Side-chain swaps in a minibinder against V-type ATP synthase subunit F

The target is V-type ATP synthase subunit F from Thermosphaera aggregans.

Target sequence: MVEVKQSLFTEKKILVVGDPVLGLIGVAAGADALVYRNNCEELVSELKKSIQNYNVLIYFRNIEDDCKNFRDYVPSLKEMVLTIPLDHPKEVGKIEVAEYYKSLVKKYLGISIEF

Starting binder sequence: SKEKEKILKRIKKIEKLIEILKKMVEKLDDTEYIEERIEAIEEQVKKLKEKVKKGEKKSIVARIEKIIILLELVNLKYQILDLEEEKKEEEKKQ

Co-folded model of the target and the binder:
Amino acid sequence: MVEVKQSLFTEKKILVVGDPVLGLIGVAAGADALVYRNNCEELVSELKKSIQNYNVLIYFRNIEDDCKNFRDYVPSLKEMVLTIPLDHPKEVGKIEVAEYYKSLVKKYLGISIEF
Amino acid sequence: SKEKEKILKRIKKIEKLIEILKKMVEKLDDTEYIEERIEAIEEQVKKLKEKVKKGEKKSIVARIEKIIILLELVNLKYQILDLEEEKKEEEKKQ
Repeated sequence: MVEVKQSLFTEKKILVVGDPVLGLIGVAAGADALVYRNNCEELVSELKKSIQNYNVLIYFRNIEDDCKNFRDYVPSLKEMVLTIPLDHPKEVGKIEVAEYYKSLVKKYLGISIEF
Repeated sequence: SKEKEKILKRIKKIEKLIEILKKMVEKLDDTEYIEERIEAIEEQVKKLKEKVKKGEKKSIVARIEKIIILLELVNLKYQILDLEEEKKEEEKKQ
């Protein structure tokens, strides 16, 4: 009889990185949020301190345009944690929006989520 | 479990956001497509809630589905705002 994997003792966690509105979406869905408030150095510093606590990172791609330090850090993040880049809902069309986001999430989740 | 209860509580907040959007749409014309989108989102929420209650959906997957639903709602709010702006521009031309 035995058991069970103790790795289940640590709950899998999601971090959402985005502007304040998208941070609120993350918290409303039960994730943690790291909010970009136009301070690129602070964003990257906080992310480096906390990323080891997460199994999934969802970030909104528009931050790469504003924050070069974040853009330069993304390849390292992809090596450490499952990373899902999404487009901001303001930049997505008005048709089949659900299927658009589902396809992005399936593309990245299908290669690494184990439960 | 306690995680299941947290997921269901957050789904109720999503349902409240949907009602807010419905009230915004009540004041507009030519809203058939927006109403169809709202109904589709409501069906997604209903299915998610049922599977969570039955224990058929893992917590992390349910959270990601909620993120997708919330992104759809934000996108839909922008569509509603665009429609409000178009009607104001049409009224100015008359």

All structures and changes in binding described here are computed predictions, not measurements.

Round 1. Calculations indicate that Lys66Met/Tyr78Lys strongly disfavors complex formation relative to the template, the best design so far and at this point the starting binder. In the template's third helix, Lys66 hydrogen-bonds to the backbone of target Ala29, and Tyr78 rests against target Pro89 and Lys90. Methionine cannot donate that bond and lysine has no ring, so either swap could be responsible. The variant cannot be placed reliably on the target, which leaves its own contacts unknown.

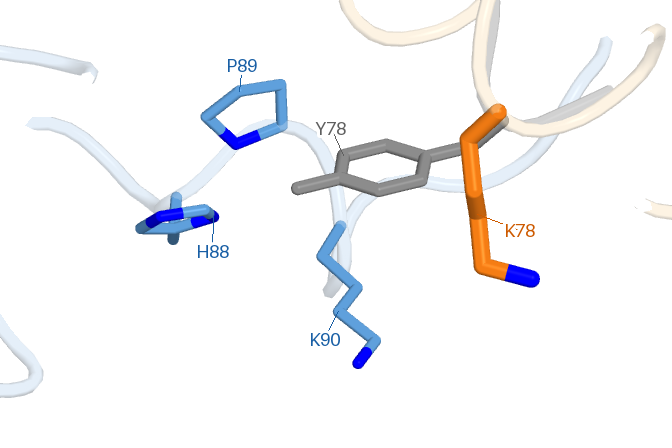
Tyr78Lys laid onto the template's pose, with the old side chain in gray, the new one in orange, and target His88, Pro89 and Lys90 in blue. Dashes in these pictures mark polar contacts in a single prediction; the text goes by what most predictions agree on, which may be fewer bonds.

Round 2. With Asn75Arg, the binder is predicted to engage the target far less readily. Asn75, in helix 3, hydrogen-bonds to the backbone of target Pro89 and Gly93 and lies against target Val97. No dependable arrangement of the complex emerges with arginine, suggesting that a long, charged side chain cannot reproduce the fit of the short amide.

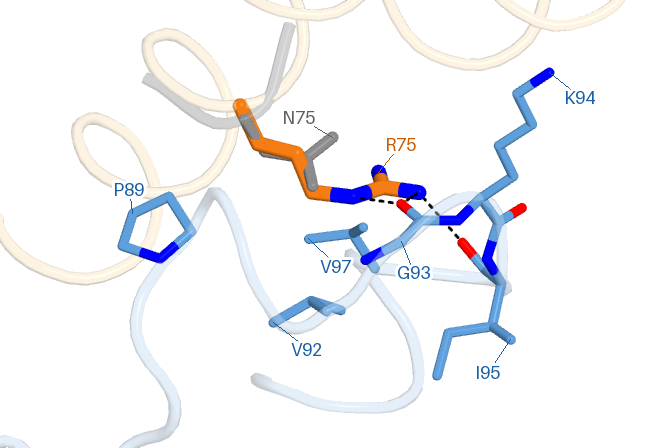
Asn75Arg beside target Pro89, Gly93, Lys94 and Val97.

Round 3. In the case of Val74Gly, affinity is expected to decrease. Val74, in helix 3, sits against target Ile25 and Pro89, whereas glycine only grazes the proline. The loss of nonpolar contact is a likely cause, perhaps compounded by glycine's tendency to loosen helices. Binder Glu3 also ceases to lie near the like-charged target Glu11, but any relief is evidently insufficient.

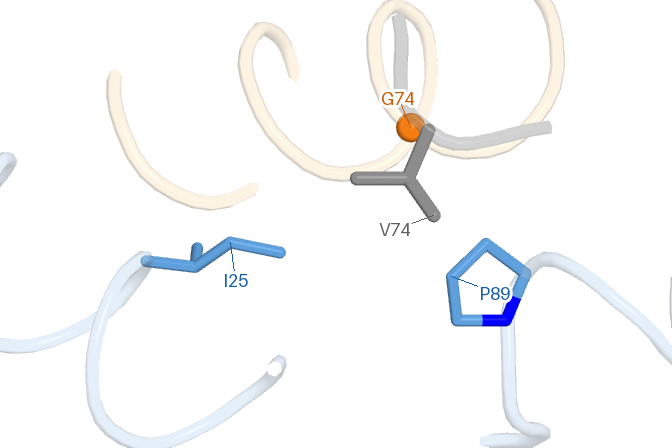
Val74Gly with target Ile25 and Pro89.

Round 4. The main finding for Leu70Phe/Leu71Ile is that it weakens the predicted interaction. Both helix 3 positions keep their partners: target Ile25, Ala28 and Ala29 for residue 70, and target Phe60, Pro89 and Tyr101 for residue 71. Nearby, binder Ile67 gains target Ile14 and Ile58, and binder Asn75 settles against target Pro89, while binder Ile68 loses target Lys102. These contacts do not readily explain the decline, and neither swap can be singled out.

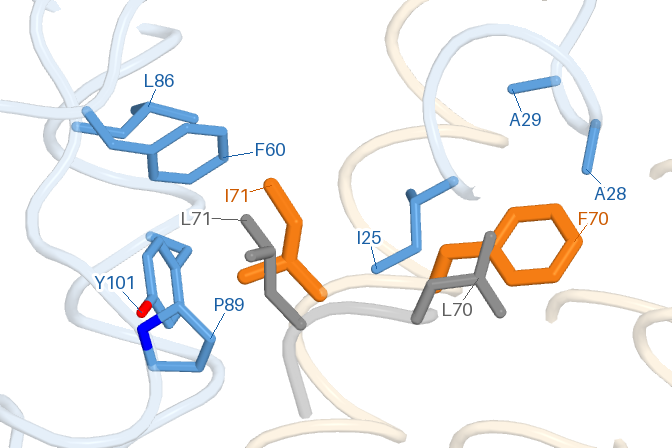
Leu70Phe/Leu71Ile among target Ile25, Ala28, Ala29, Phe60, Pro89 and Tyr101.

Round 5. Relative to the template, Val74Leu is predicted to bind worse. Leucine touches target Ile25 and Pro89 just as valine does, so no lost partner accounts for the result. Since glycine is also unfavorable, the site may require a side chain of about valine's size and shape.

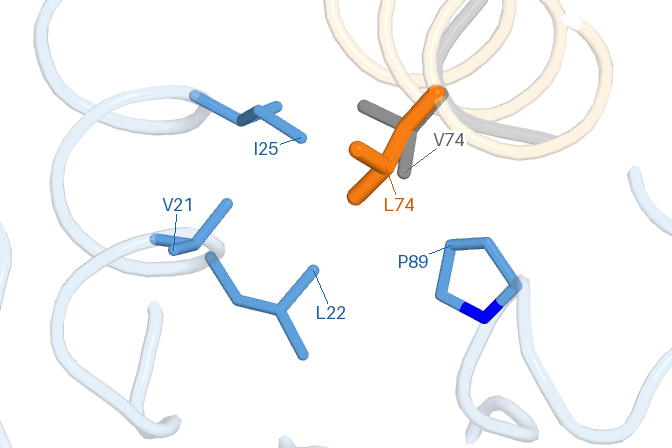
Val74Leu near target Val21, Leu22, Ile25 and Pro89.

Round 6. For modelled binding, Tyr78Phe is harmful. Tyrosine contacts target Pro89 and Lys90, but phenylalanine retains only Lys90. The two side chains differ by a hydroxyl group, which forms no hydrogen bond to the target in the template. It may instead help position the ring or suit the polar surroundings of the target lysine.

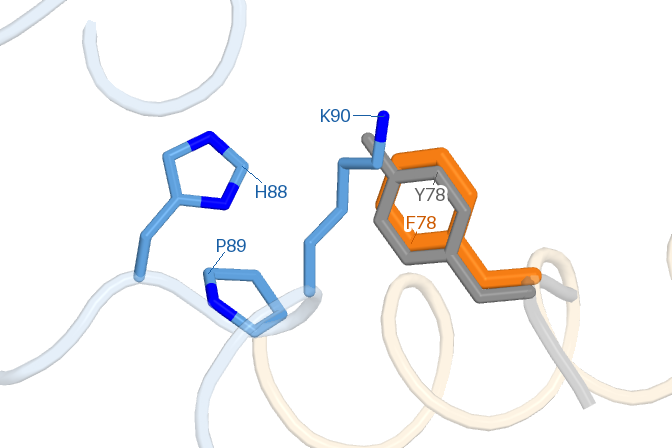
Tyr78Phe next to target His88, Pro89 and Lys90.

Round 7. Calculations indicate that Leu70Ile disfavors complex formation. Leu70 spans Ile25, Ala28 and Ala29 on a target helix. Isoleucine no longer reaches Ala29, and binder Arg10 loses its contact with the same alanine. Branching closer to the backbone appears to cover this patch of small target side chains less well, even though side-chain volume is essentially unchanged.

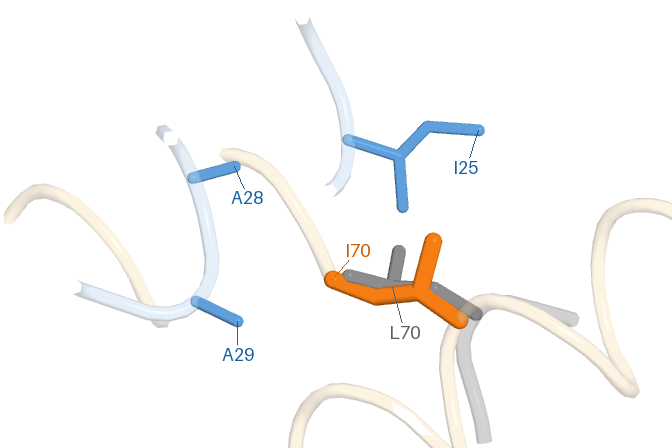
Leu70Ile with target Ile25, Ala28 and Ala29.

Round 8. With Glu3Asn/Ile64Tyr, affinity is expected to fall. In helix 1, Asn3 removes a negative charge near target Glu11 and finds no lasting partner. In helix 3, Ile64 contacts target Val105, whereas Tyr64 reaches target Ile14 and Leu109; binder Arg63 also gains contact with target Ala31. Removing a repulsion should help in principle, so the bulky tyrosine is a plausible cause, but the swaps are not tested separately.

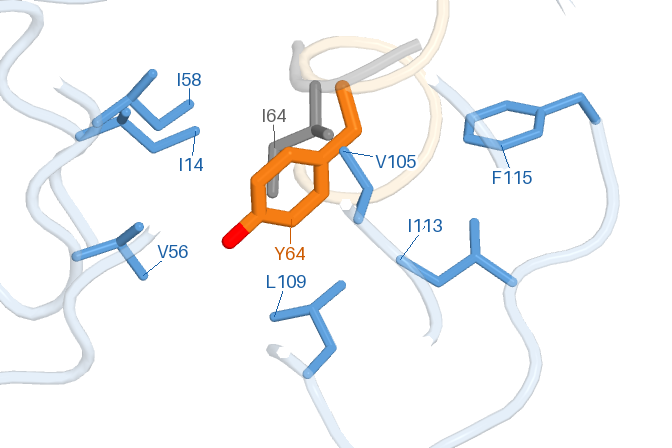
Ile64Tyr among target Ile14, Val56, Ile58, Val105 and Leu109.

Round 9. The notable point about Arg37Trp/Lys58Val is that it greatly weakens the computed interaction. Arg37, in helix 2, only brushes target Lys94 and Val97, while tryptophan lies against Val97. Binder loop position 58 has no persistent target contact with either side chain. Elsewhere, binder Tyr33 loses its hydrogen bond to the backbone of target Lys94, and binder Arg10 loses target Ala29. The large indole may disturb how the binder sits, although an effect of valine on the loop is also possible.

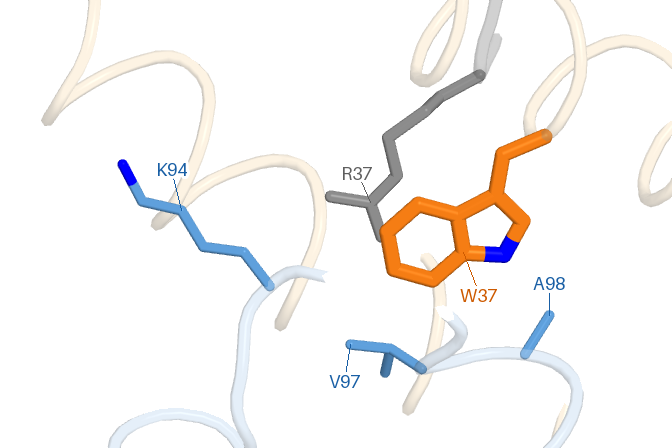
Arg37Trp beside target Lys94, Val97 and Ala98.

Round 10. Compared with the template, Ile68Asn is predicted to bind far worse. Ile68, in helix 3, nestles against Tyr101, Lys102 and Val105 on a target helix, and the variant yields no trustworthy bound structure. An amide in this largely nonpolar site would probably shed its water without gaining hydrogen bonds in return.

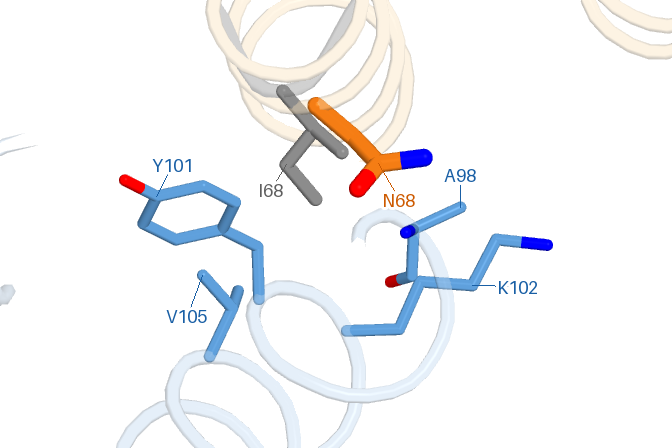
Ile68Asn laid onto the template's pose, with target Ala98, Tyr101, Lys102 and Val105.

Round 11. For predicted binding, Tyr78Leu is very harmful. The ring that meets target Pro89 and Lys90 is removed, and the binder's position on the target becomes uncertain. Phenylalanine costs less at this position, which suggests that a flat aromatic surface matters more than hydrophobicity alone.

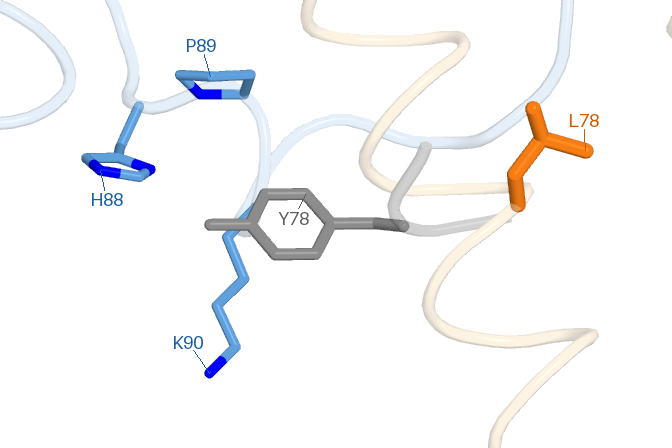
Tyr78Leu laid onto the template's pose, with target His88, Pro89 and Lys90.

Round 12. According to the calculations, Tyr33Trp/Asn75Leu strongly disfavors the complex. In the template, Tyr33 of helix 2 hydrogen-bonds to the backbone of target Lys94, and Asn75 to that of target Pro89 and Gly93. Leucine's side chain cannot form such bonds, and tryptophan places its donor differently from tyrosine. Loss of these anchors is a reasonable inference, but the variant has no reliable docked structure and the two effects cannot be separated.

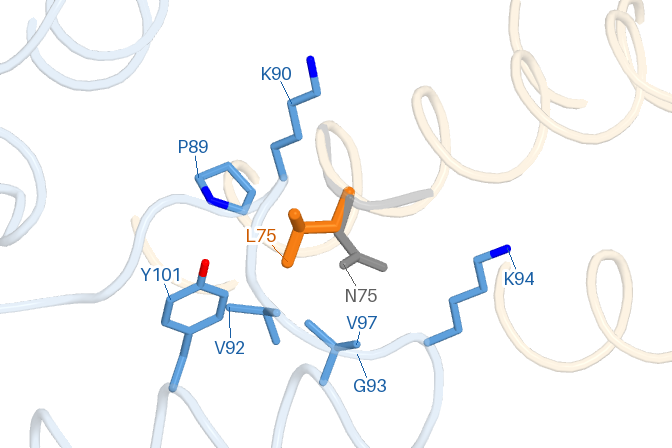
Asn75Leu laid onto the template's pose, with target Pro89, Gly93, Lys94 and Val97.

Round 13. With Arg63Lys, the binder is predicted to engage the target more readily. Arg63, in helix 3, hydrogen-bonds to the backbone of target Lys12 and Gly30. Lysine keeps the bond and the close contact with Gly30, gives up Lys12, and gains contact with Ile14 on a target strand. Binder Glu3 also no longer lies near target Glu11, although that occurs in several unfavorable variants too. The slimmer side chain may fit better against the isoleucine while preserving a charged donor for the backbone. Arg63Lys is carried forward in the new template.

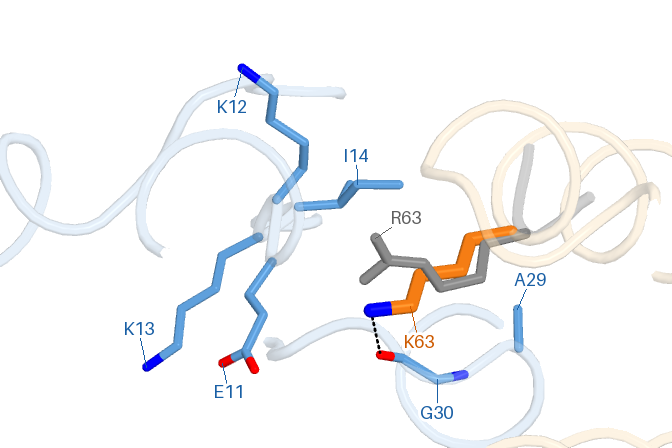
Arg63Lys near target Lys12, Ile14, Ala29 and Gly30.

Round 14. In the case of Asn75Asp, affinity is expected to drop sharply from that of the new template. Aspartate touches target Pro89 but loses the hydrogen bonds to the backbone of target Pro89 and Gly93, along with the contact with target Val97. It resembles asparagine in size, yet carries a negative charge and cannot donate to backbone carbonyls. Together with the arginine and leucine variants, this points to a need for a compact, neutral donor.

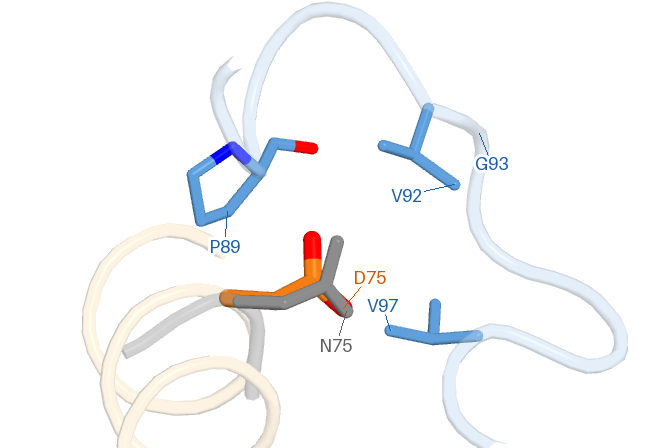
Asn75Asp with target Pro89, Val92, Gly93 and Val97.

Round 15. Relative to the template, Lys63Tyr/Lys66Tyr is predicted to bind much worse. Lys63 and Lys66 hydrogen-bond to the backbone of target Gly30 and Ala29, respectively, whereas both tyrosines simply lean on Ala29. Binder position 63 also loses target Ile14, and binder Leu70 loses target Ala28. A new bond from binder Arg10 to the Ala29 backbone does not compensate. Flexible amines probably suit the carbonyls at the end of this target helix better than rigid rings, though each swap's share is unknown.

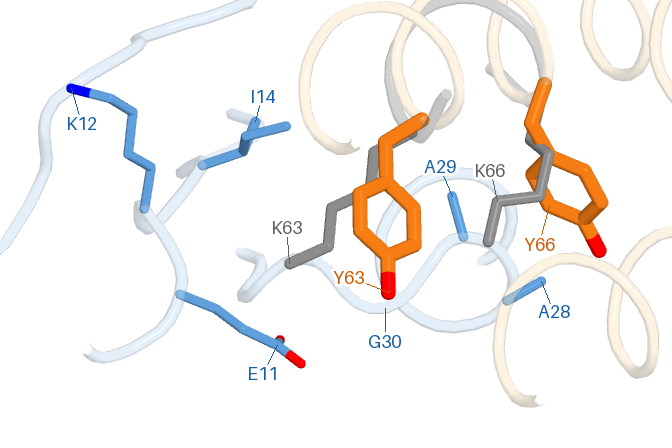
Lys63Tyr/Lys66Tyr beside target Ile14, Ala28, Ala29 and Gly30.

Round 16. For modelled binding, Ile60Gln/Glu72Gln is beneficial. Ile60, early in helix 3, contacts target Lys12, Ile14 and Val56. Glutamine keeps Ile14 and hydrogen-bonds to target Asn55 and the backbone of target Lys12. Further along the helix, residue 72 loses its charge but still touches target Ala98. Binder Ile67 and Leu71 gain contact with target Ile25, and binder Tyr33 settles against target Lys94. The new bonds to target loops offer a plausible explanation, but neither swap is isolated, and both are carried forward.

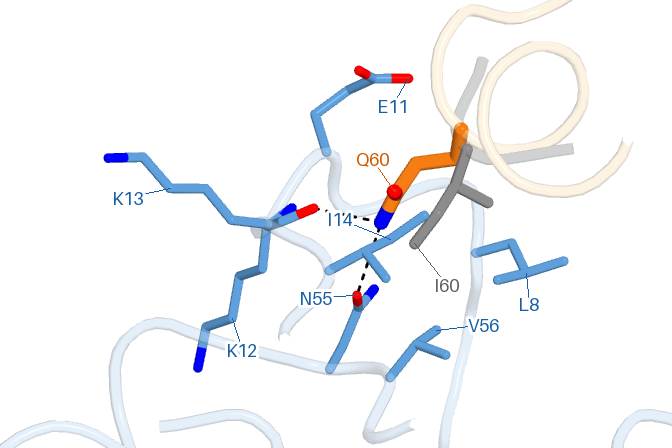
Ile60Gln among target Lys12, Ile14, Asn55 and Val56.

The best design overall is Ile60Gln/Arg63Lys/Glu72Gln, which is predicted to bind better than the starting binder and has a confidently modelled interface.

Final binder sequence: SKEKEKILKRIKKIEKLIEILKKMVEKLDDTEYIEERIEAIEEQVKKLKEKVKKGEKKSQVAKIEKIIILLQLVNLKYQILDLEEEKKEEEKKQ

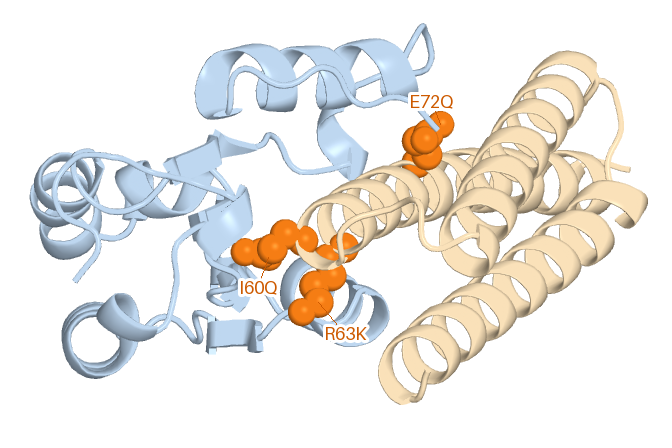
The final complex, with the target in pale blue, the binder in pale orange, and the side chains changed by Ile60Gln/Arg63Lys/Glu72Gln as orange spheres.

The predictions favor an interface carried by binder helix 3, with a closely fitted nonpolar center. Binder Ile64 and Ile68 meet the target helix bearing Val105, while binder Ile67, Leu70, Leu71 and Val74 gather around target Ile25. Among the side chains tried, isoleucine is preferred at binder position 68, leucine at 70, valine at 74 and tyrosine at 78; the evidence for 64 and 71 comes only from paired swaps. In the final model, binder helices 2 and 3 also contact the target's terminal Phe115, an interaction that no round tests in isolation.

Around this center, the predictions favor hydrogen bonds to the target backbone, most clearly from a small neutral amide at binder position 75. Lysine is preferred at 63, and paired swaps support binder Tyr33, Lys66 and the combination of Gln60 with Gln72. The changes to avoid in the binder are charge at 75, a polar residue at 68, loss of the ring at 78, a smaller or larger residue at 74, altered branching at 70, and bulky or nonpolar replacements for the side chains that bond to the target backbone.